# Reshaping a minibinder against a DinB family protein

The binder covered a patch of a DinB family protein where aromatic side chains on a helix were flanked by loops carrying acidic, polar and further aromatic residues. An 84-residue helical minibinder, it met this surface mainly through its second helix.

Target sequence: MNRLITETLRSQFDSTFHMAQVLVKVCPEDIWAESYNEVPFWQQVFHYVYYIDFWMREKHDDSEWRSMIFDDAYTTDLYAESYEGLYISQVKMLEYLDVIQKKSTYLFDNLNDEKLSTSVFGNNPQFTYADVIIGQIRHIMYNIGYLNGILRELGLPESDWYAYNEPEGS

Starting binder: GLSRLEENALEAAEYVASSPPDPQSDADARFLVEIYAPQVSKAAHRNGDDETLAELRALLRRARGKSPEEIREVAAEIVEVLRR

All structures and outcomes here were computed, with each verdict resting on a predicted interface and none on an experiment. Each variant was built from the working design, the best binder so far, and compared with it. Replacements always refer to the binder.

## p.Arg30Lys and p.Glu34Asp

Together, p.Arg30Lys and p.Glu34Asp in helix 2 reduced predicted binding. Lys30 lost the arginine's salt bridge to target Asp62 and its contact with Trp65. Asp34 still hydrogen-bonded to target Tyr50 but no longer reached Phe54 or Trp65. Both charges were conserved, suggesting that length and shape mattered.

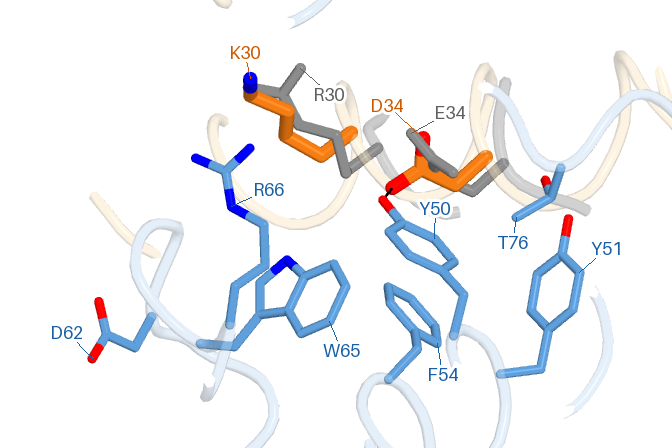
The p.Arg30Lys and p.Glu34Asp sites, with old side chains gray, new ones orange and target residues, including Tyr50, Phe54, Asp62 and Trp65, blue. Dashes in these pictures mark polar contacts in a single prediction; some don't hold up in repeat predictions, and the text doesn't count them.

## p.Asp26Glu and p.Arg64Leu

Predicted binding was unchanged by p.Asp26Glu in helix 2 with p.Arg64Leu in a loop. Glu26 lost contact with target Asp62. Arg64 had hydrogen-bonded to target Thr75 and the backbone of Asp72 and Tyr74, whereas leucine only grazed Thr75. The binder shifted, and new contacts with target Phe121 and Asn123 may have compensated.

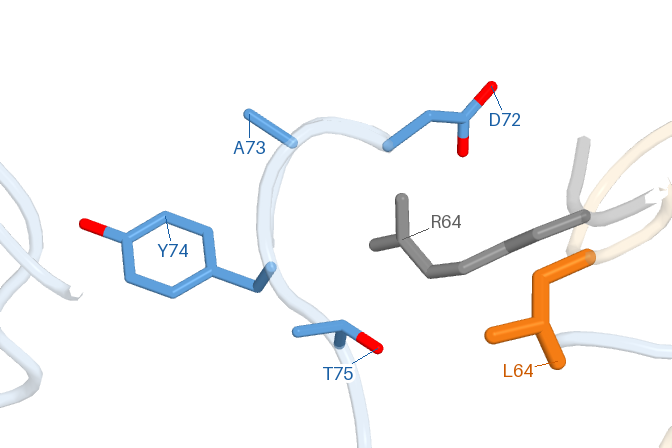
The p.Arg64Leu site beside target Asp72, Tyr74 and Thr75.

## p.Asp26Arg and p.Arg64Tyr

The pair p.Asp26Arg and p.Arg64Tyr was predicted to be tolerated, without a gain. Arg26 left target Asp62 and just brushed Trp65. As the binder settled into a different position, Tyr64 exchanged the arginine's hydrogen bonds for others to target Arg66 and the Ala73 backbone, apparently an even trade.

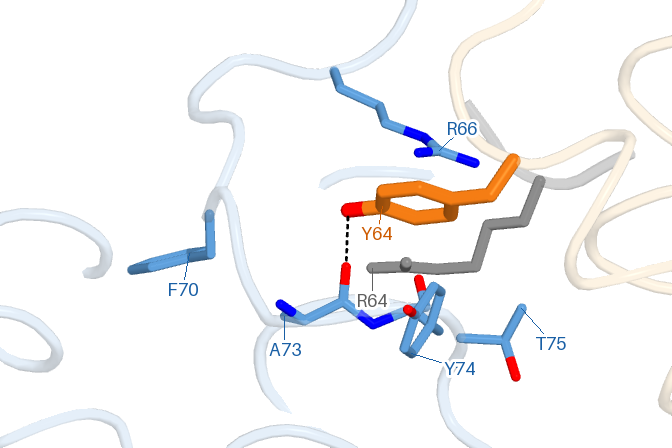
The p.Arg64Tyr site near target Arg66, Ala73 and Tyr74, with the old binder overlaid on the new pose.

## p.Ala37Asn and p.Pro38Tyr

A predicted loss followed p.Ala37Asn and p.Pro38Tyr in helix 2. Position 37 stayed at the fringe of target Asp77. Pro38 had rested against target His47, Thr76 and Asp77, while tyrosine touched His47 and Tyr51. Hydrogen bonds to target Glu38 and Tyr79 disappeared elsewhere, so the larger side chains may have disturbed the seating of the helix.

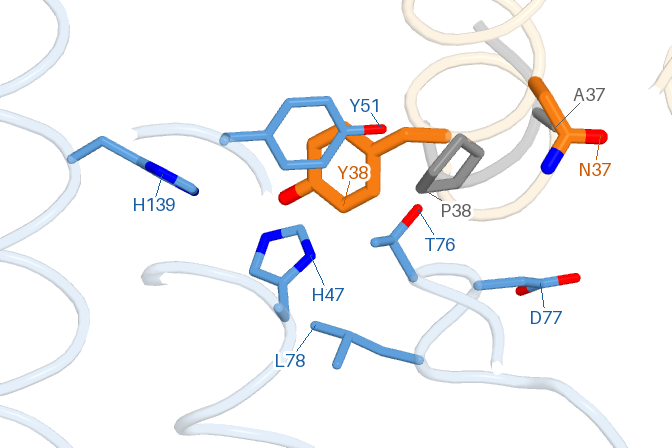
The p.Ala37Asn and p.Pro38Tyr sites with target His47, Tyr51, Thr76 and Asp77.

## p.Asp26Arg and p.Ala27Asp

Combining p.Asp26Arg and p.Ala27Asp, early in helix 2, left predicted binding unchanged. Contacts with target Asp61 and Asp62 gave way to one between binder Asp27 and target Phe121. Arg26 found no lasting partner despite the acidic loop nearby. The starting binder remained the working design.

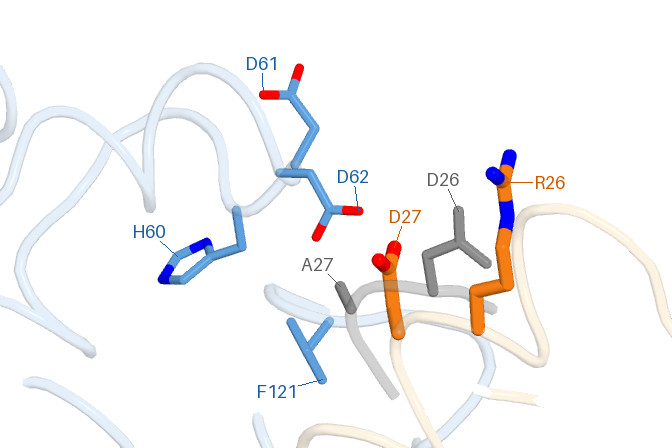
The p.Asp26Arg and p.Ala27Asp sites near target Asp61, Asp62 and Phe121.

## p.Asp26Asn and p.Phe31Tyr

Predicted binding improved with p.Asp26Asn and p.Phe31Tyr in helix 2. Asn26 lost contact with target Asp62. Tyr31 preserved the ring's packing against target Phe54 and Phe121, reached Trp55 and hydrogen-bonded to His60. Its hydroxyl plausibly suited the polar rim of this aromatic patch, although neither replacement was tested alone. Both entered the working design.

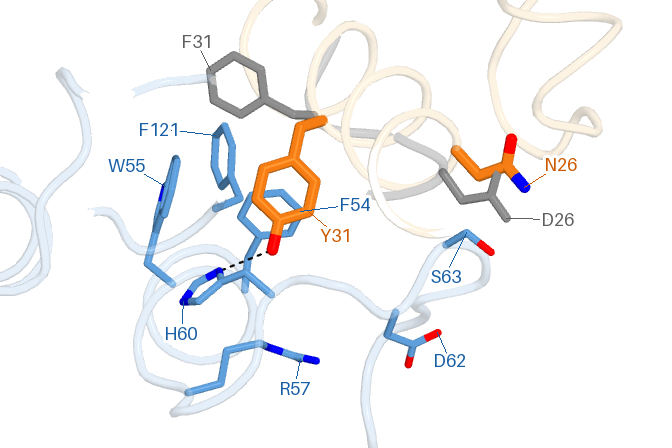
The p.Asp26Asn and p.Phe31Tyr sites with target Phe54, Trp55, His60, Asp62 and Phe121.

## p.Tyr15Thr and p.Ser41Ile

The replacements p.Tyr15Thr in helix 1 and p.Ser41Ile in helix 2 were predicted to be tolerated, but were not kept. Neither residue at position 15 held a stable contact. Isoleucine could not make serine's hydrogen bond to target Asp77, which also lost its salt bridge to binder Arg61. Added packing against target Tyr51, Trp65 and Phe121 perhaps offset this.

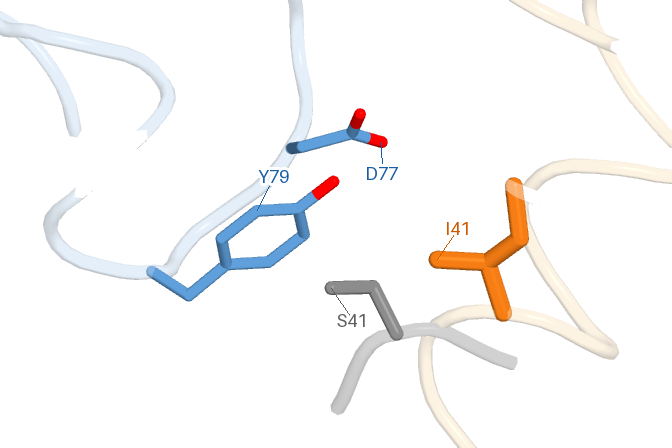
The p.Ser41Ile site beside target Asp77 and Tyr79.

## p.Glu34Val and p.His45Arg

In helix 2, p.Glu34Val with p.His45Arg brought a large predicted loss. Valine touched target Tyr51 and Phe54 but lacked glutamate's hydrogen bond to Tyr50. Arg45 stayed against target Tyr79 and hydrogen-bonded to it in place of Glu38, while binder Arg61 lost its salt bridge to target Asp77. Removing the carboxylate that met Tyr50 was a plausible cause, though not an isolated one.

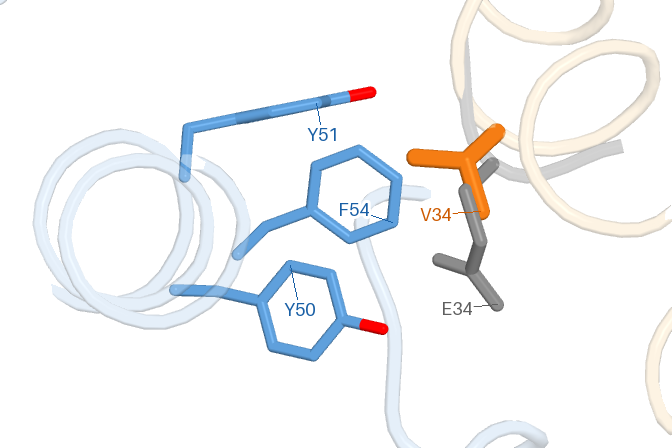
The p.Glu34Val site with target Tyr50, Tyr51 and Phe54.

## p.Tyr15Arg and p.Asn26Asp

Introducing p.Tyr15Arg and p.Asn26Asp made no appreciable difference to predicted binding, and the working design stood. Arg15 only skimmed target Asn124, and position 26 had no regular partner before or after. That Asp26 could return pointed to Tyr31 as the likelier source of the earlier gain.

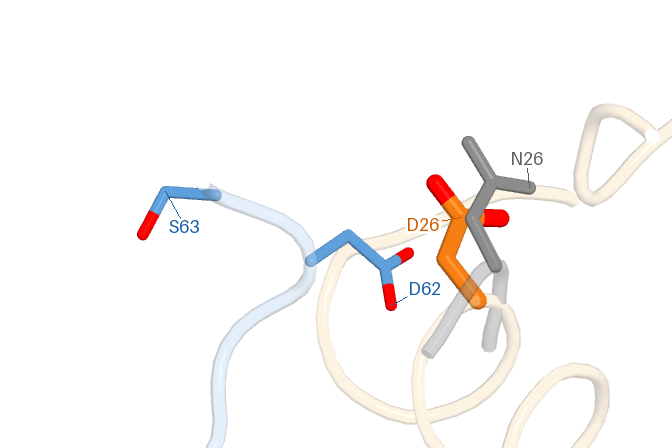
The p.Asn26Asp site near target Asp62 and Ser63.

## p.Tyr31Glu and p.Glu34Pro

The combination of p.Tyr31Glu and p.Glu34Pro was predicted to be damaging. Glu31 formed a salt bridge with target Arg57 but gave up Trp55 and His60, and Pro34 lost the hydrogen bond to target Tyr50. Proline also tends to disrupt helices. The new charge pair apparently could not cover these costs.

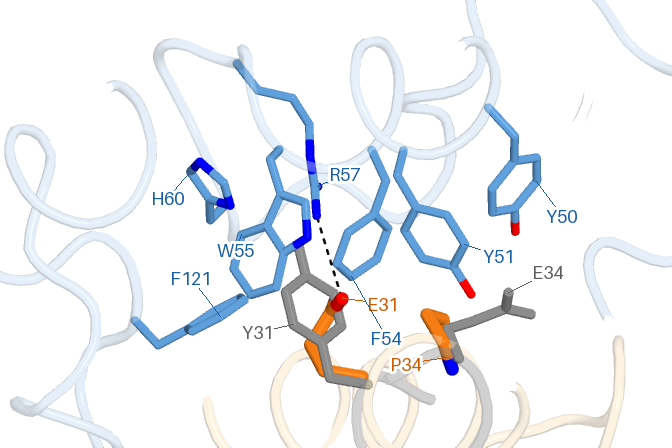
The p.Tyr31Glu and p.Glu34Pro sites with target Tyr50, Trp55, Arg57 and His60.

## p.Ser41Tyr and p.His45Arg

With p.Ser41Tyr and p.His45Arg, predicted binding held level, and neither was retained. Tyr41 lay against target Thr76 and Asp77 in place of serine's hydrogen bond. Arg45 kept contact with target Tyr79 and formed a salt bridge with Glu38. Its tolerance here suggested that valine had driven the loss in the p.Glu34Val variant.

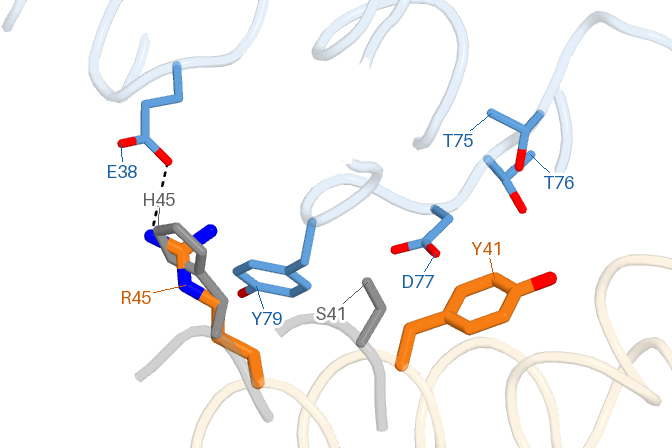
The p.Ser41Tyr and p.His45Arg sites with target Glu38, Thr76, Asp77 and Tyr79.

## p.Asn26Asp and p.Tyr31Ile

Predicted binding was reduced by p.Asn26Asp with p.Tyr31Ile. Position 26 remained unengaged. Ile31 touched target Phe121 and Phe127 but lost Phe54, Trp55 and His60. A short, branched side chain seemed unable to span the patch as the ring had.

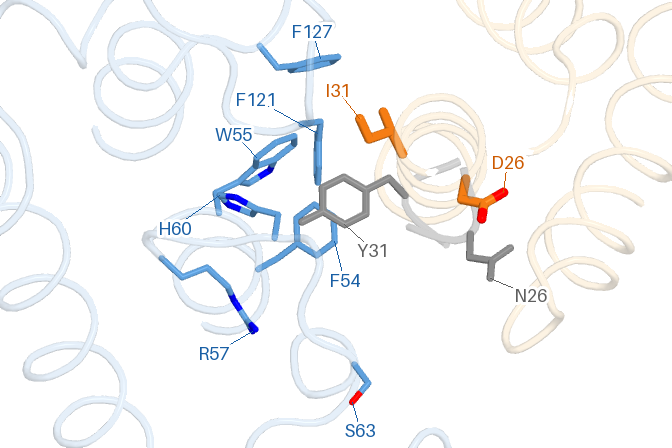
The p.Asn26Asp and p.Tyr31Ile sites with target Phe54, Trp55, His60, Phe121 and Phe127.

## p.Leu32Glu and p.Ala37Gly

The helix 2 pair p.Leu32Glu and p.Ala37Gly was predicted to be advantageous and joined the working design. Neither old residue had held a lasting contact. Glu32 leaned on target Phe121 and hydrogen-bonded to Asn123, while Gly37 lightly touched target Asp77. Binder Asp28 also engaged target Phe121 and Gly122. A closer fit to that loop may explain the pair's gain.

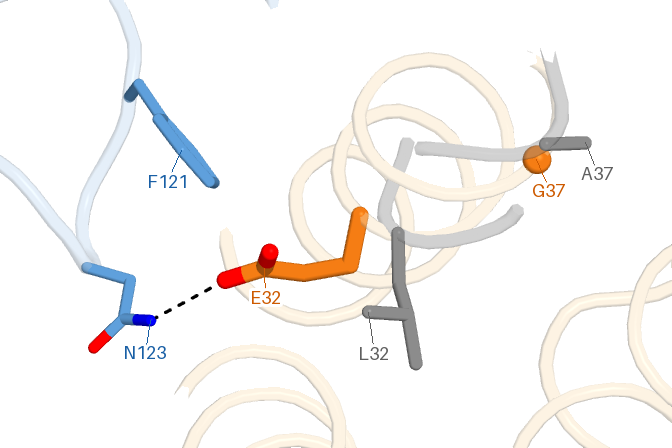
The p.Leu32Glu and p.Ala37Gly sites with target Phe121 and Asn123.

## p.Ala9Val and p.Gly48Pro

A predicted gain came from p.Ala9Val in helix 1 with p.Gly48Pro in a loop, and both were carried forward. Neither position consistently touched the target before or after. Binder Glu11 acquired a hydrogen bond to target Asn123, but some contacts with Tyr51 and Gly122 lapsed. The contacts did not clearly explain this result.

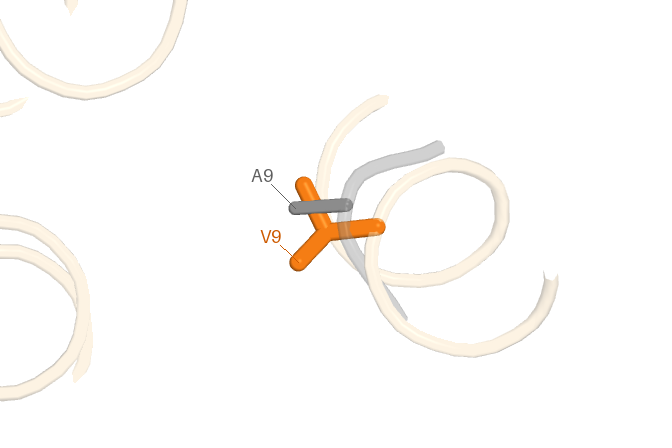
The p.Ala9Val site, with no target residue close enough to draw.

## p.Tyr15Ala and p.Asp28Tyr

Pairing p.Tyr15Ala with p.Asp28Tyr sharply reduced predicted binding. Tyr15 now lay against target Asn123, a contact that alanine lost. In helix 2, Tyr28 kept target Phe121 but dropped aspartate's hydrogen bond to the Gly122 backbone. Hydrogen bonds from binder Glu11 and Tyr31 to target Asn123 and Arg57, respectively, also vanished, suggesting a wider loosening.

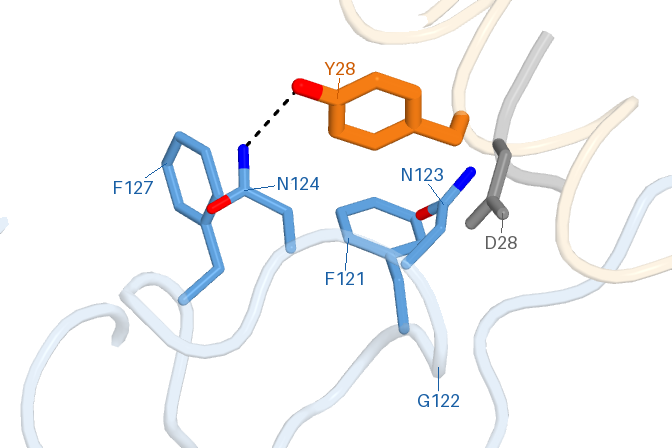
The p.Asp28Tyr site beside target Phe121, Gly122 and Asn123.

## p.Ser41His and p.His45Ile

Together, p.Ser41His and p.His45Ile were predicted to be severely damaging. Both new side chains touched target Tyr79, but serine's hydrogen bond to Asp77 was gone. Losing that bond had been tolerated earlier, so it was an incomplete explanation. Binder Glu11, Lys42 and Arg57 also lost contacts with target Asn123, Tyr79 and Glu81, respectively, which may have contributed.

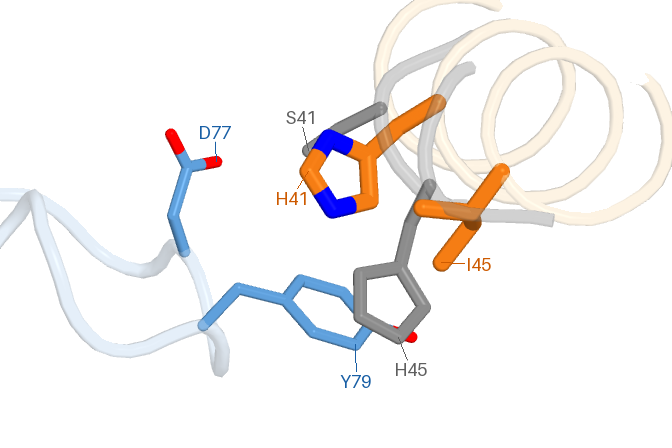
The p.Ser41His and p.His45Ile sites with target Asp77 and Tyr79.

## p.Asp28Ser and p.Tyr31Met

Predicted binding fell steeply with p.Asp28Ser and p.Tyr31Met. Ser28 lost the hydrogen bond to the target Gly122 backbone. Met31 still nestled among target Phe54, Trp55 and Phe121, but lacked tyrosine's hydrogen bonds to Arg57 and His60. Hydrophobic packing seemed a poor substitute for these polar links.

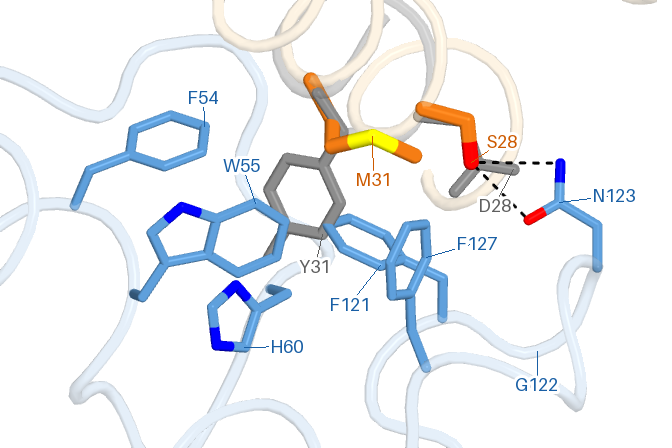
The p.Asp28Ser and p.Tyr31Met sites with target Phe54, Trp55, His60, Phe121 and Gly122.

## p.Asp28Tyr and p.Glu34Asp

The variant carrying p.Asp28Tyr and p.Glu34Asp showed a predicted loss. Tyr28 hydrogen-bonded to target Gln126 instead of the Gly122 backbone. The shorter Asp34 kept target Tyr50 and Phe54, but its side-chain hydrogen bond to Tyr51 gave way to a backbone one. Contacts with target Asn123 were lost elsewhere, and either replacement could have been responsible.

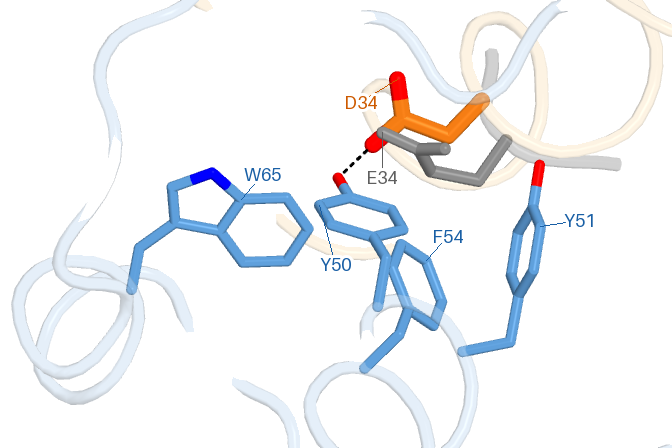
The p.Glu34Asp site with target Tyr50, Tyr51, Phe54 and Trp65.

## The resulting design

The best design carried p.Ala9Val, p.Asp26Asn, p.Phe31Tyr, p.Leu32Glu, p.Ala37Gly and p.Gly48Pro. Its predicted binding was greatly improved over the start, and its interface was modelled with confidence.

Final binder: GLSRLEENVLEAAEYVASSPPDPQSNADARYEVEIYGPQVSKAAHRNPDDETLAELRALLRRARGKSPEEIREVAAEIVEVLRR

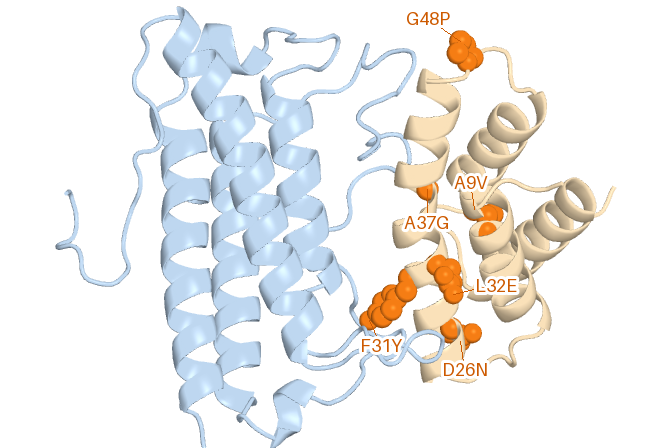
The final complex, with the target pale blue, the binder pale orange and side chains that differ from the start as orange spheres.

## What this target wants from a binder

The predictions favored an interface centered on helix 2 that combined aromatic packing with hydrogen bonds. Because replacements came in pairs, preferences at single positions remain inferences.

At binder position 31, they favored tyrosine, with its ring among target Phe54, Trp55 and Phe121 and hydrogen bonds to Arg57 and His60. At 34, they favored glutamate, long enough to bond with target Tyr50 and Tyr51. Binder Asp28 and Glu32 suited the target loop from Phe121 to Asn123. Gly37, Val9 and Pro48 accompanied predicted gains without a clear role in the contacts.

Binder position 26 accepted varied polar residues, and 64 accepted leucine or tyrosine as the binder shifted. Results at 15, 41 and 45 varied with the residue and its context. The predictions argued against a nonaromatic residue at 31, a shorter one at 34 and replacing Asp28, as well as the pairs Asn37 with Tyr38 and His41 with Ile45.